User: The target is human putative apolipoprotein(a)-like protein 2.

Target sequence: GPSVQECYHSNGQSYRGTYFTTVTGRTCQAWSSMTPHQHSRTPEKYPNDGLISNYCRNPDCSAGPWCYTTDPNVRWEYCNLTRCSDDEGTVFVPLTVIPVPSLEDSFIQVA

Starting binder: NELLAILKAKVKRFKKFVKENPKAFAPFKKKINKFLKDMEKEIKKIEKMTDEEEIDKALFEAHYTYRDIKEEFMDAAEAHAKKLLAKKAAQ

The predicted pose of the binder on its target:
Amino acid sequence: GPSVQECYHSNGQSYRGTYFTTVTGRTCQAWSSMTPHQHSRTPEKYPNDGLISNYCRNPDCSAGPWCYTTDPNVRWEYCNLTRCSDDEGTVFVPLTVIPVPSLEDSFIQVA
Amino acid sequence: NELLAILKAKVKRFKKFVKENPKAFAPFKKKINKFLKDMEKEIKKIEKMTDEEEIDKALFEAHYTYRDIKEEFMDAAEAHAKKLLAKKAAQ
């Protein structure tokens, strides 16, 4: 049958699909890779955030799924995904109720 | 608006985190204070908007800017913290 474009619910924090293309048509960099962009959002540091391959994810609870790009001149972009049409019934859980993984959680302490 | 509430919570959380890690963030304190003030100003601007499309666009852009700048500060602070720990271990 015809290909159905993937969509995400809410802000895409729970998105675990396999899409890997940005809004400008760039290919996502793998989360485990430091090239072309060095970064701290690695599967080793954040094993529970679905940072698999080069798939679009929202590990920092941003406005939508995103990725670092394979273009050395463009560090990151939102992915070319849209919210699902049934999102009227989707509700974010406020950060004060459920902890959202963040870079602060793995930060090294200096006593 | 949920995206606005999330952005406000992120800014509040980061502000607290910087205060709790003064040695790691000491070299960047002035720049971080400006970043936080600019983000708080943008949040207040968004709170006064009434057009839903304008609000959504502004929130997407604000979340974009927040990640970009916060990630830079977090990377710099971690590098500084590692240098402090290495210096302490060498004494």

Expert: All structures and effects on binding here are a model's predictions, presumably reasonable but not measured.

User: What does H63F do in the binder's fourth helix?

Expert: H63 rests against target A63. The edit is predicted to be harmless, but brings no gain and is not kept. The phenylalanine touches target S62 as well, while binder Y64 loses contact with target Y78, so the changes may cancel.

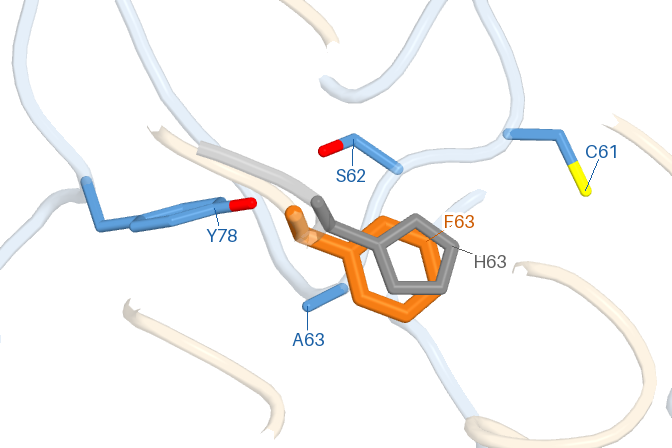
H63F near target S62 and A63, with the old side chain gray, the new one orange and target residues blue. Here and below, any dashes link polar atoms that lie close in one sampled model; the text counts only contacts that most of the models share.

User: What about F17M, N21L and E71W together?

Expert: F17, in helix 1, touches target E104 and F107, and loop residue N21 grazes target F107 and Q109. E71, in helix 4, forms salt bridges with target R41 and R75 and a hydrogen bond with target Y68. The mutant scores far below the parent and has no reliable bound structure. Losing those salt bridges could matter, but the edits cannot be separated.

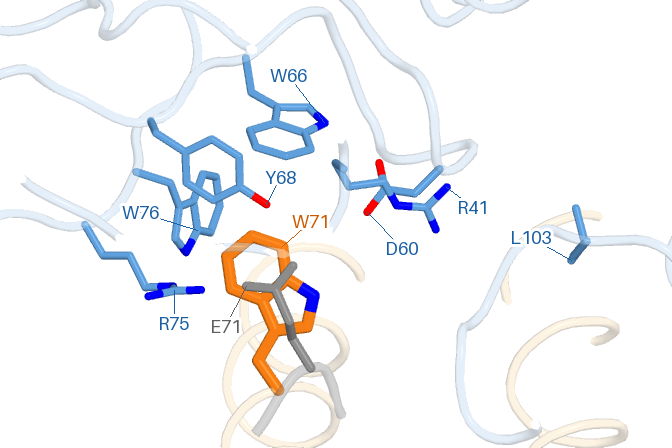
E71W with target R41, Y68 and R75.

User: And E2W, at the start of helix 1?

Expert: E2 lies against target V91 and F92, hydrogen bonding to the latter's backbone. This mutant scores level with the parent, which stays. Tryptophan meets target S10, N11 and F92, apparently an even trade.

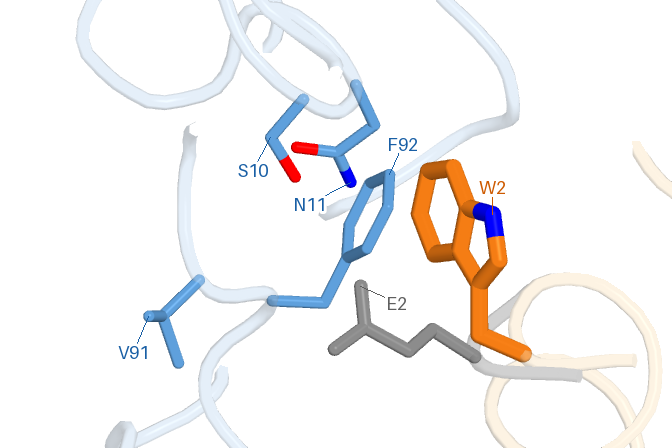
E2W among target S10, N11, V91 and F92.

User: How does R67Y fare in helix 4?

Expert: On the target, R67 pairs with D60, hydrogen bonds to S62 and lies against W66 and W76, close to the positively charged R41. Tyrosine is predicted to be very harmful. The binder's placement becomes uncertain, perhaps because a rigid, neutral ring fits poorly among these charged and aromatic groups.

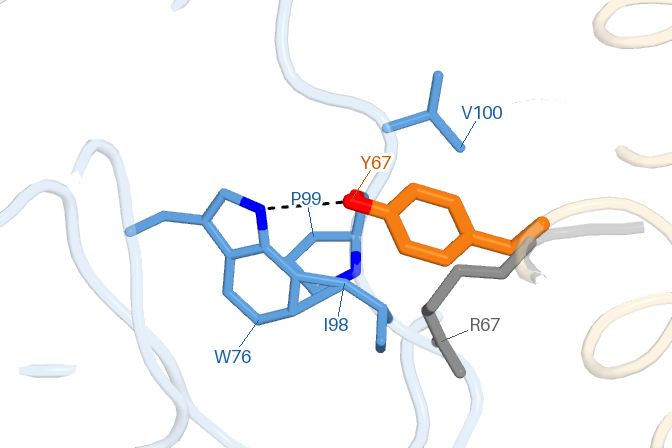
R67Y with target W76, I98, P99 and V100, the old binder overlaid on the new pose.

User: What happens with F25D, in helix 2?

Expert: F25 sits against target F107. The mutant scores far below the parent, with no dependable pose. Aspartate probably puts a charge where the target's ring needs a nonpolar neighbor.

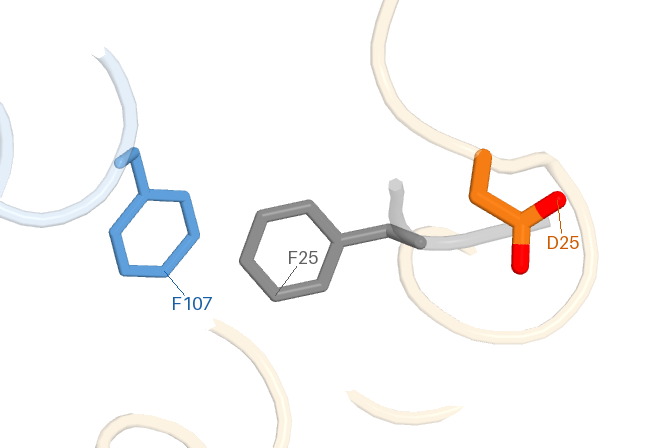
F25D beside target F107.

User: Suppose helix 4 takes H63N, R67I and D68W.

Expert: H63 touches target A63, R67 engages target D60, S62, W66 and W76, and D68 just brushes target W76. The combination is predicted to be strongly harmful, leaving the new contacts unclear. Removing arginine's interactions is a plausible cause, though any of the edits could contribute.

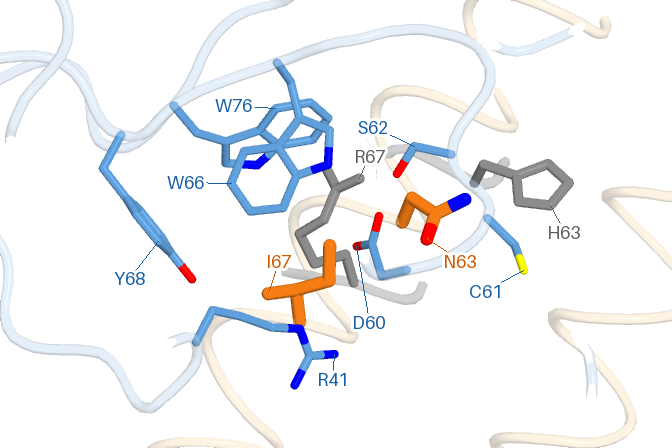
R67I and H63N near target D60, S62, W66 and W76.

User: How about E2F, A9M and H63Q?

Expert: In helix 1, E2 meets target V91 and F92, and A9 meets target L95. H63 contacts target A63. This mutant scores below the parent. Without a trustworthy pose, the contacts cannot say why.

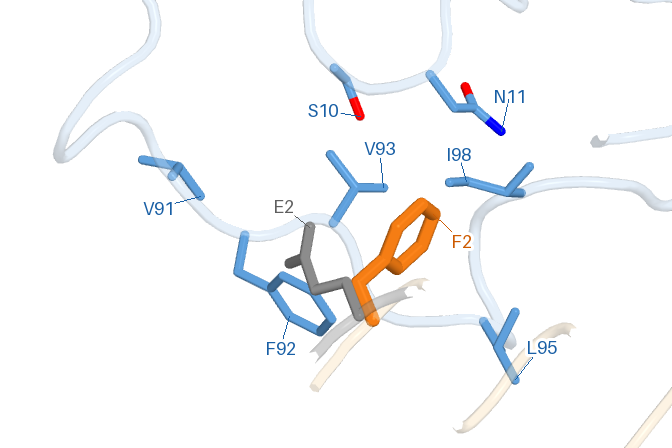
E2F near target V91, F92 and L95.

User: What do F60D, Y64F and E78K do in helix 4?

Expert: F60 covers target A63 and Y78, and E78 touches target F107. Y64 lies on target W76 and Y78, hydrogen bonding to the W76 backbone. Together the edits are predicted to be very harmful, and no clear binding arrangement emerges. Losing the ring of F60 and the hydroxyl of Y64 may loosen the hold on this target strand, but neither is tested alone.

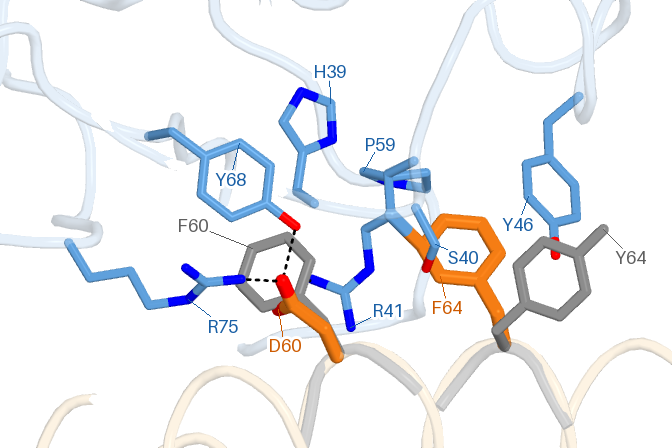
F60D and Y64F with target H39, R41, Y68 and R75, the old binder overlaid on the new pose.

User: What about R67H?

Expert: R67 reaches target D60, S62, W66 and W76. With histidine, the design scores below the parent and its pose is unresolved. A shorter, mostly neutral ring may be a poor substitute for a flexible, charged chain.

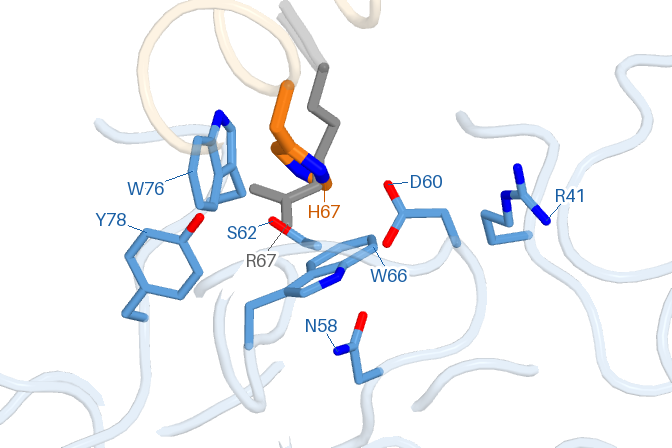
R67H with target D60, S62, W66 and W76.

User: And F17K?

Expert: F17 leans on target E104 and F107. Lysine is predicted to be harmless, and the parent stays. It still touches target F107 and hydrogen bonds to the backbone of target D105, possibly offsetting binder R13's lost salt bridge to that residue.

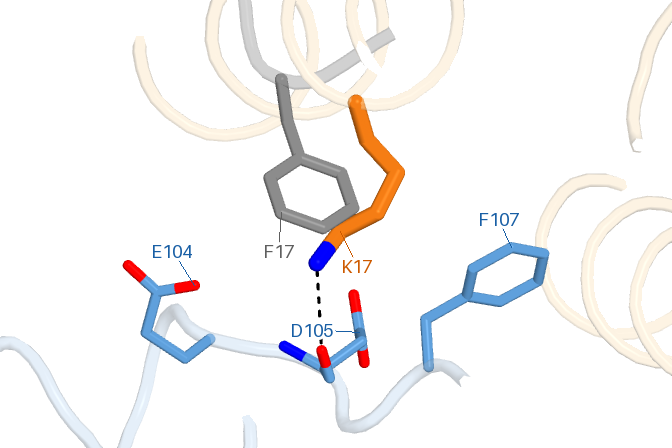
F17K beside target E104, D105 and F107.

User: How does F17R compare?

Expert: It replaces the same ring against target E104 and F107, and is predicted to be harmful. The binder cannot be placed reliably, so why arginine differs from lysine is unexplained.

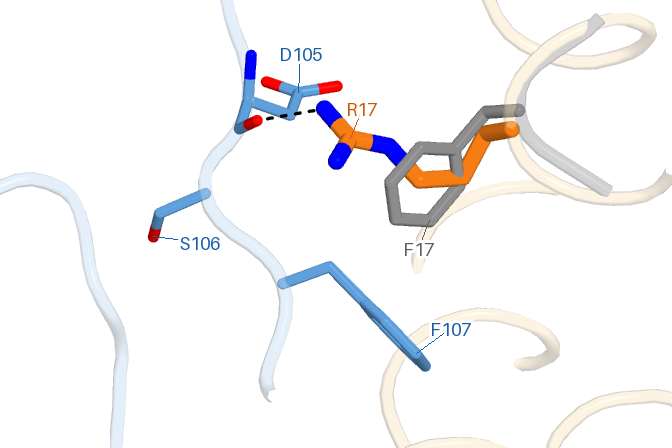
F17R with target D105, S106 and F107, the old binder overlaid on the new pose.

User: What does R67E do?

Expert: R67 pairs with target D60 beside target W66 and W76, but also sits near the like charge of target R41. The mutant scores above the parent and replaces it. Glutamate keeps contact with target W76, though it now faces a like charge in target D60. Elsewhere, binder K23 gains target V110, and binder E78 and K82 gain target I108. These contacts and relief from target R41 may outweigh the lost salt bridge.

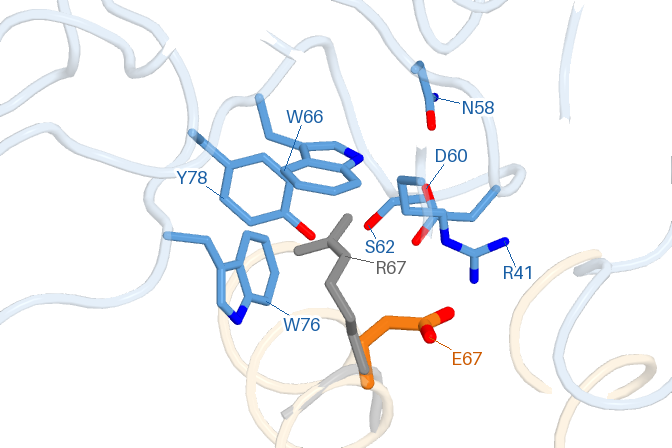
R67E among target R41, D60 and W76.

User: What does H63F do on this parent?

Expert: H63 still touches only target A63. This time the edit is predicted to be very helpful, and it is carried forward. F63 covers target S62 and A63, while binder E67 and D68 gain hydrogen bonds to target S62 and W76, respectively. The ring may seat the helix better when glutamate is one turn away, since the same edit made no difference in the starting design.

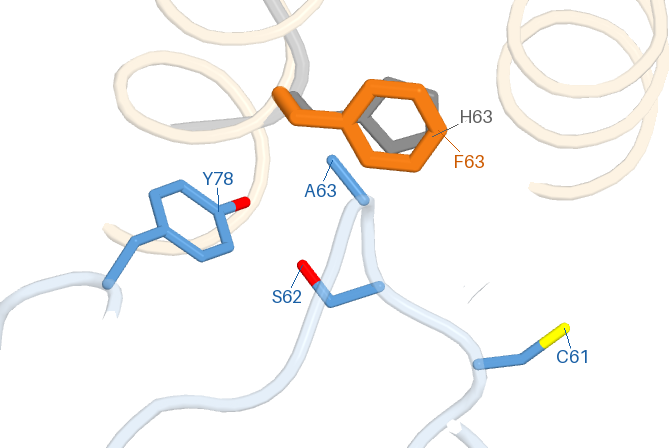
H63F beside target S62 and A63.

User: How about E78V?

Expert: E78 now touches target F107 and I108. The mutant scores about even with the parent and is set aside. Valine contacts target L103 instead, seemingly exchanging one nonpolar patch for another.

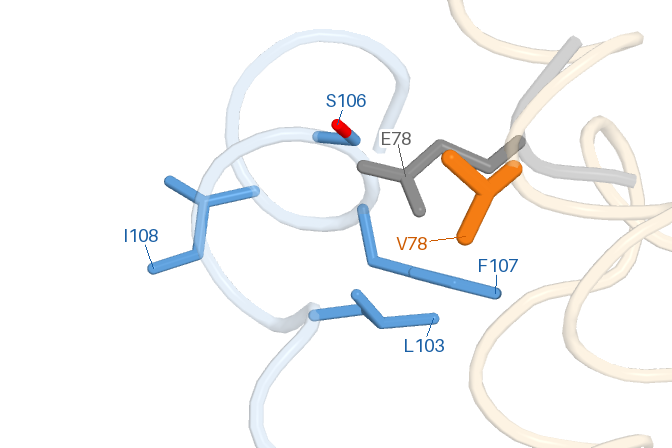
E78V with target L103, F107 and I108.

User: What happens with E67R, D68T and K70D in helix 4?

Expert: E67 hydrogen bonds to target S62 and touches target W76, D68 hydrogen bonds to that tryptophan, and K70 pairs with target E104. The trio is predicted to be helpful and gives the new parent. R67 regains target D60 and W66, and both it and binder E71 hydrogen bond to target Y68. T68 keeps the bond to target W76, while D70 has no stable target partner. Removing the nearby lysine's positive charge might make arginine more welcome, but no single edit can be credited.

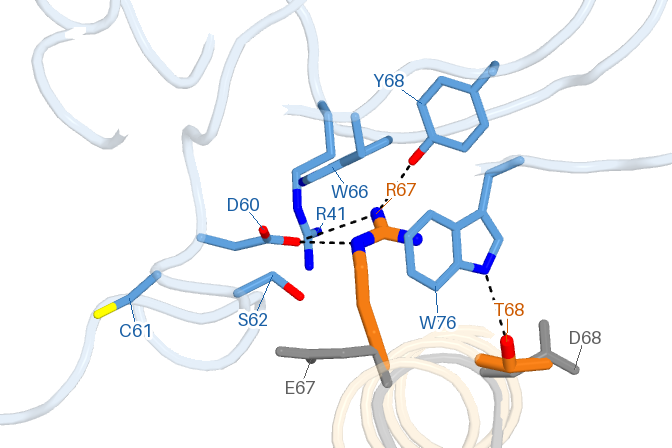
E67R and D68T with target D60, W66, Y68 and W76.

User: And N21F, in the loop after helix 1?

Expert: In this parent, N21 rests on target F107. The edit is predicted to be neutral and is not kept. Phenylalanine reaches target L103, F107, I108 and A111, but binder F17 loses target F107, so the rings may compete for it.

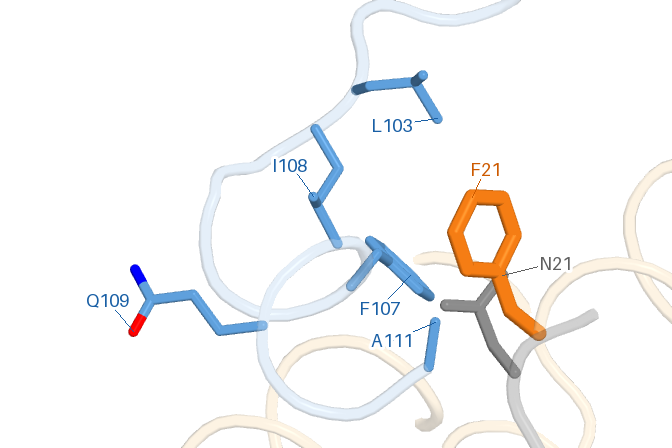
N21F among target L103, F107, I108 and A111.

User: Which design is best overall?

Expert: The one carrying H63F, D68T and K70D, with R67 restored. It scores far above the start, and its interface is predicted with confidence.

Final binder: NELLAILKAKVKRFKKFVKENPKAFAPFKKKINKFLKDMEKEIKKIEKMTDEEEIDKALFEAFYTYRTIDEEFMDAAEAHAKKLLAKKAAQ

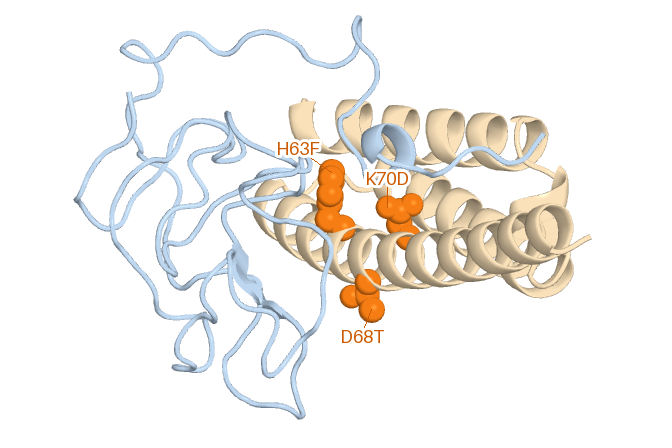
The final complex, target pale blue and binder pale orange, with side chains that differ from the start as orange spheres.

User: What does this target want from a binder?

Expert: The predictions favor a fourth helix with aromatic and charged faces: F60, F63 and Y64 against target S62, A63, W76 and Y78, and E71 against target Y68 and R75. The benefit of F63 depends on its neighbors, and F60, Y64 and E71 are tested only in combined edits. Binder position 67 favors a flexible, charged side chain, arginine or glutamate depending on context, and position 68 suits a small hydrogen-bonding partner for target W76.

At a second patch, the predictions favor nonpolar cover for target F107 from binder F25 and F17, although lysine is tolerated at 17. In the binder, they disfavor aspartate at 25, arginine at 17, and tyrosine or histidine at 67, while the single hydrophobic edits at 2, 21 and 78 bring no predicted gain.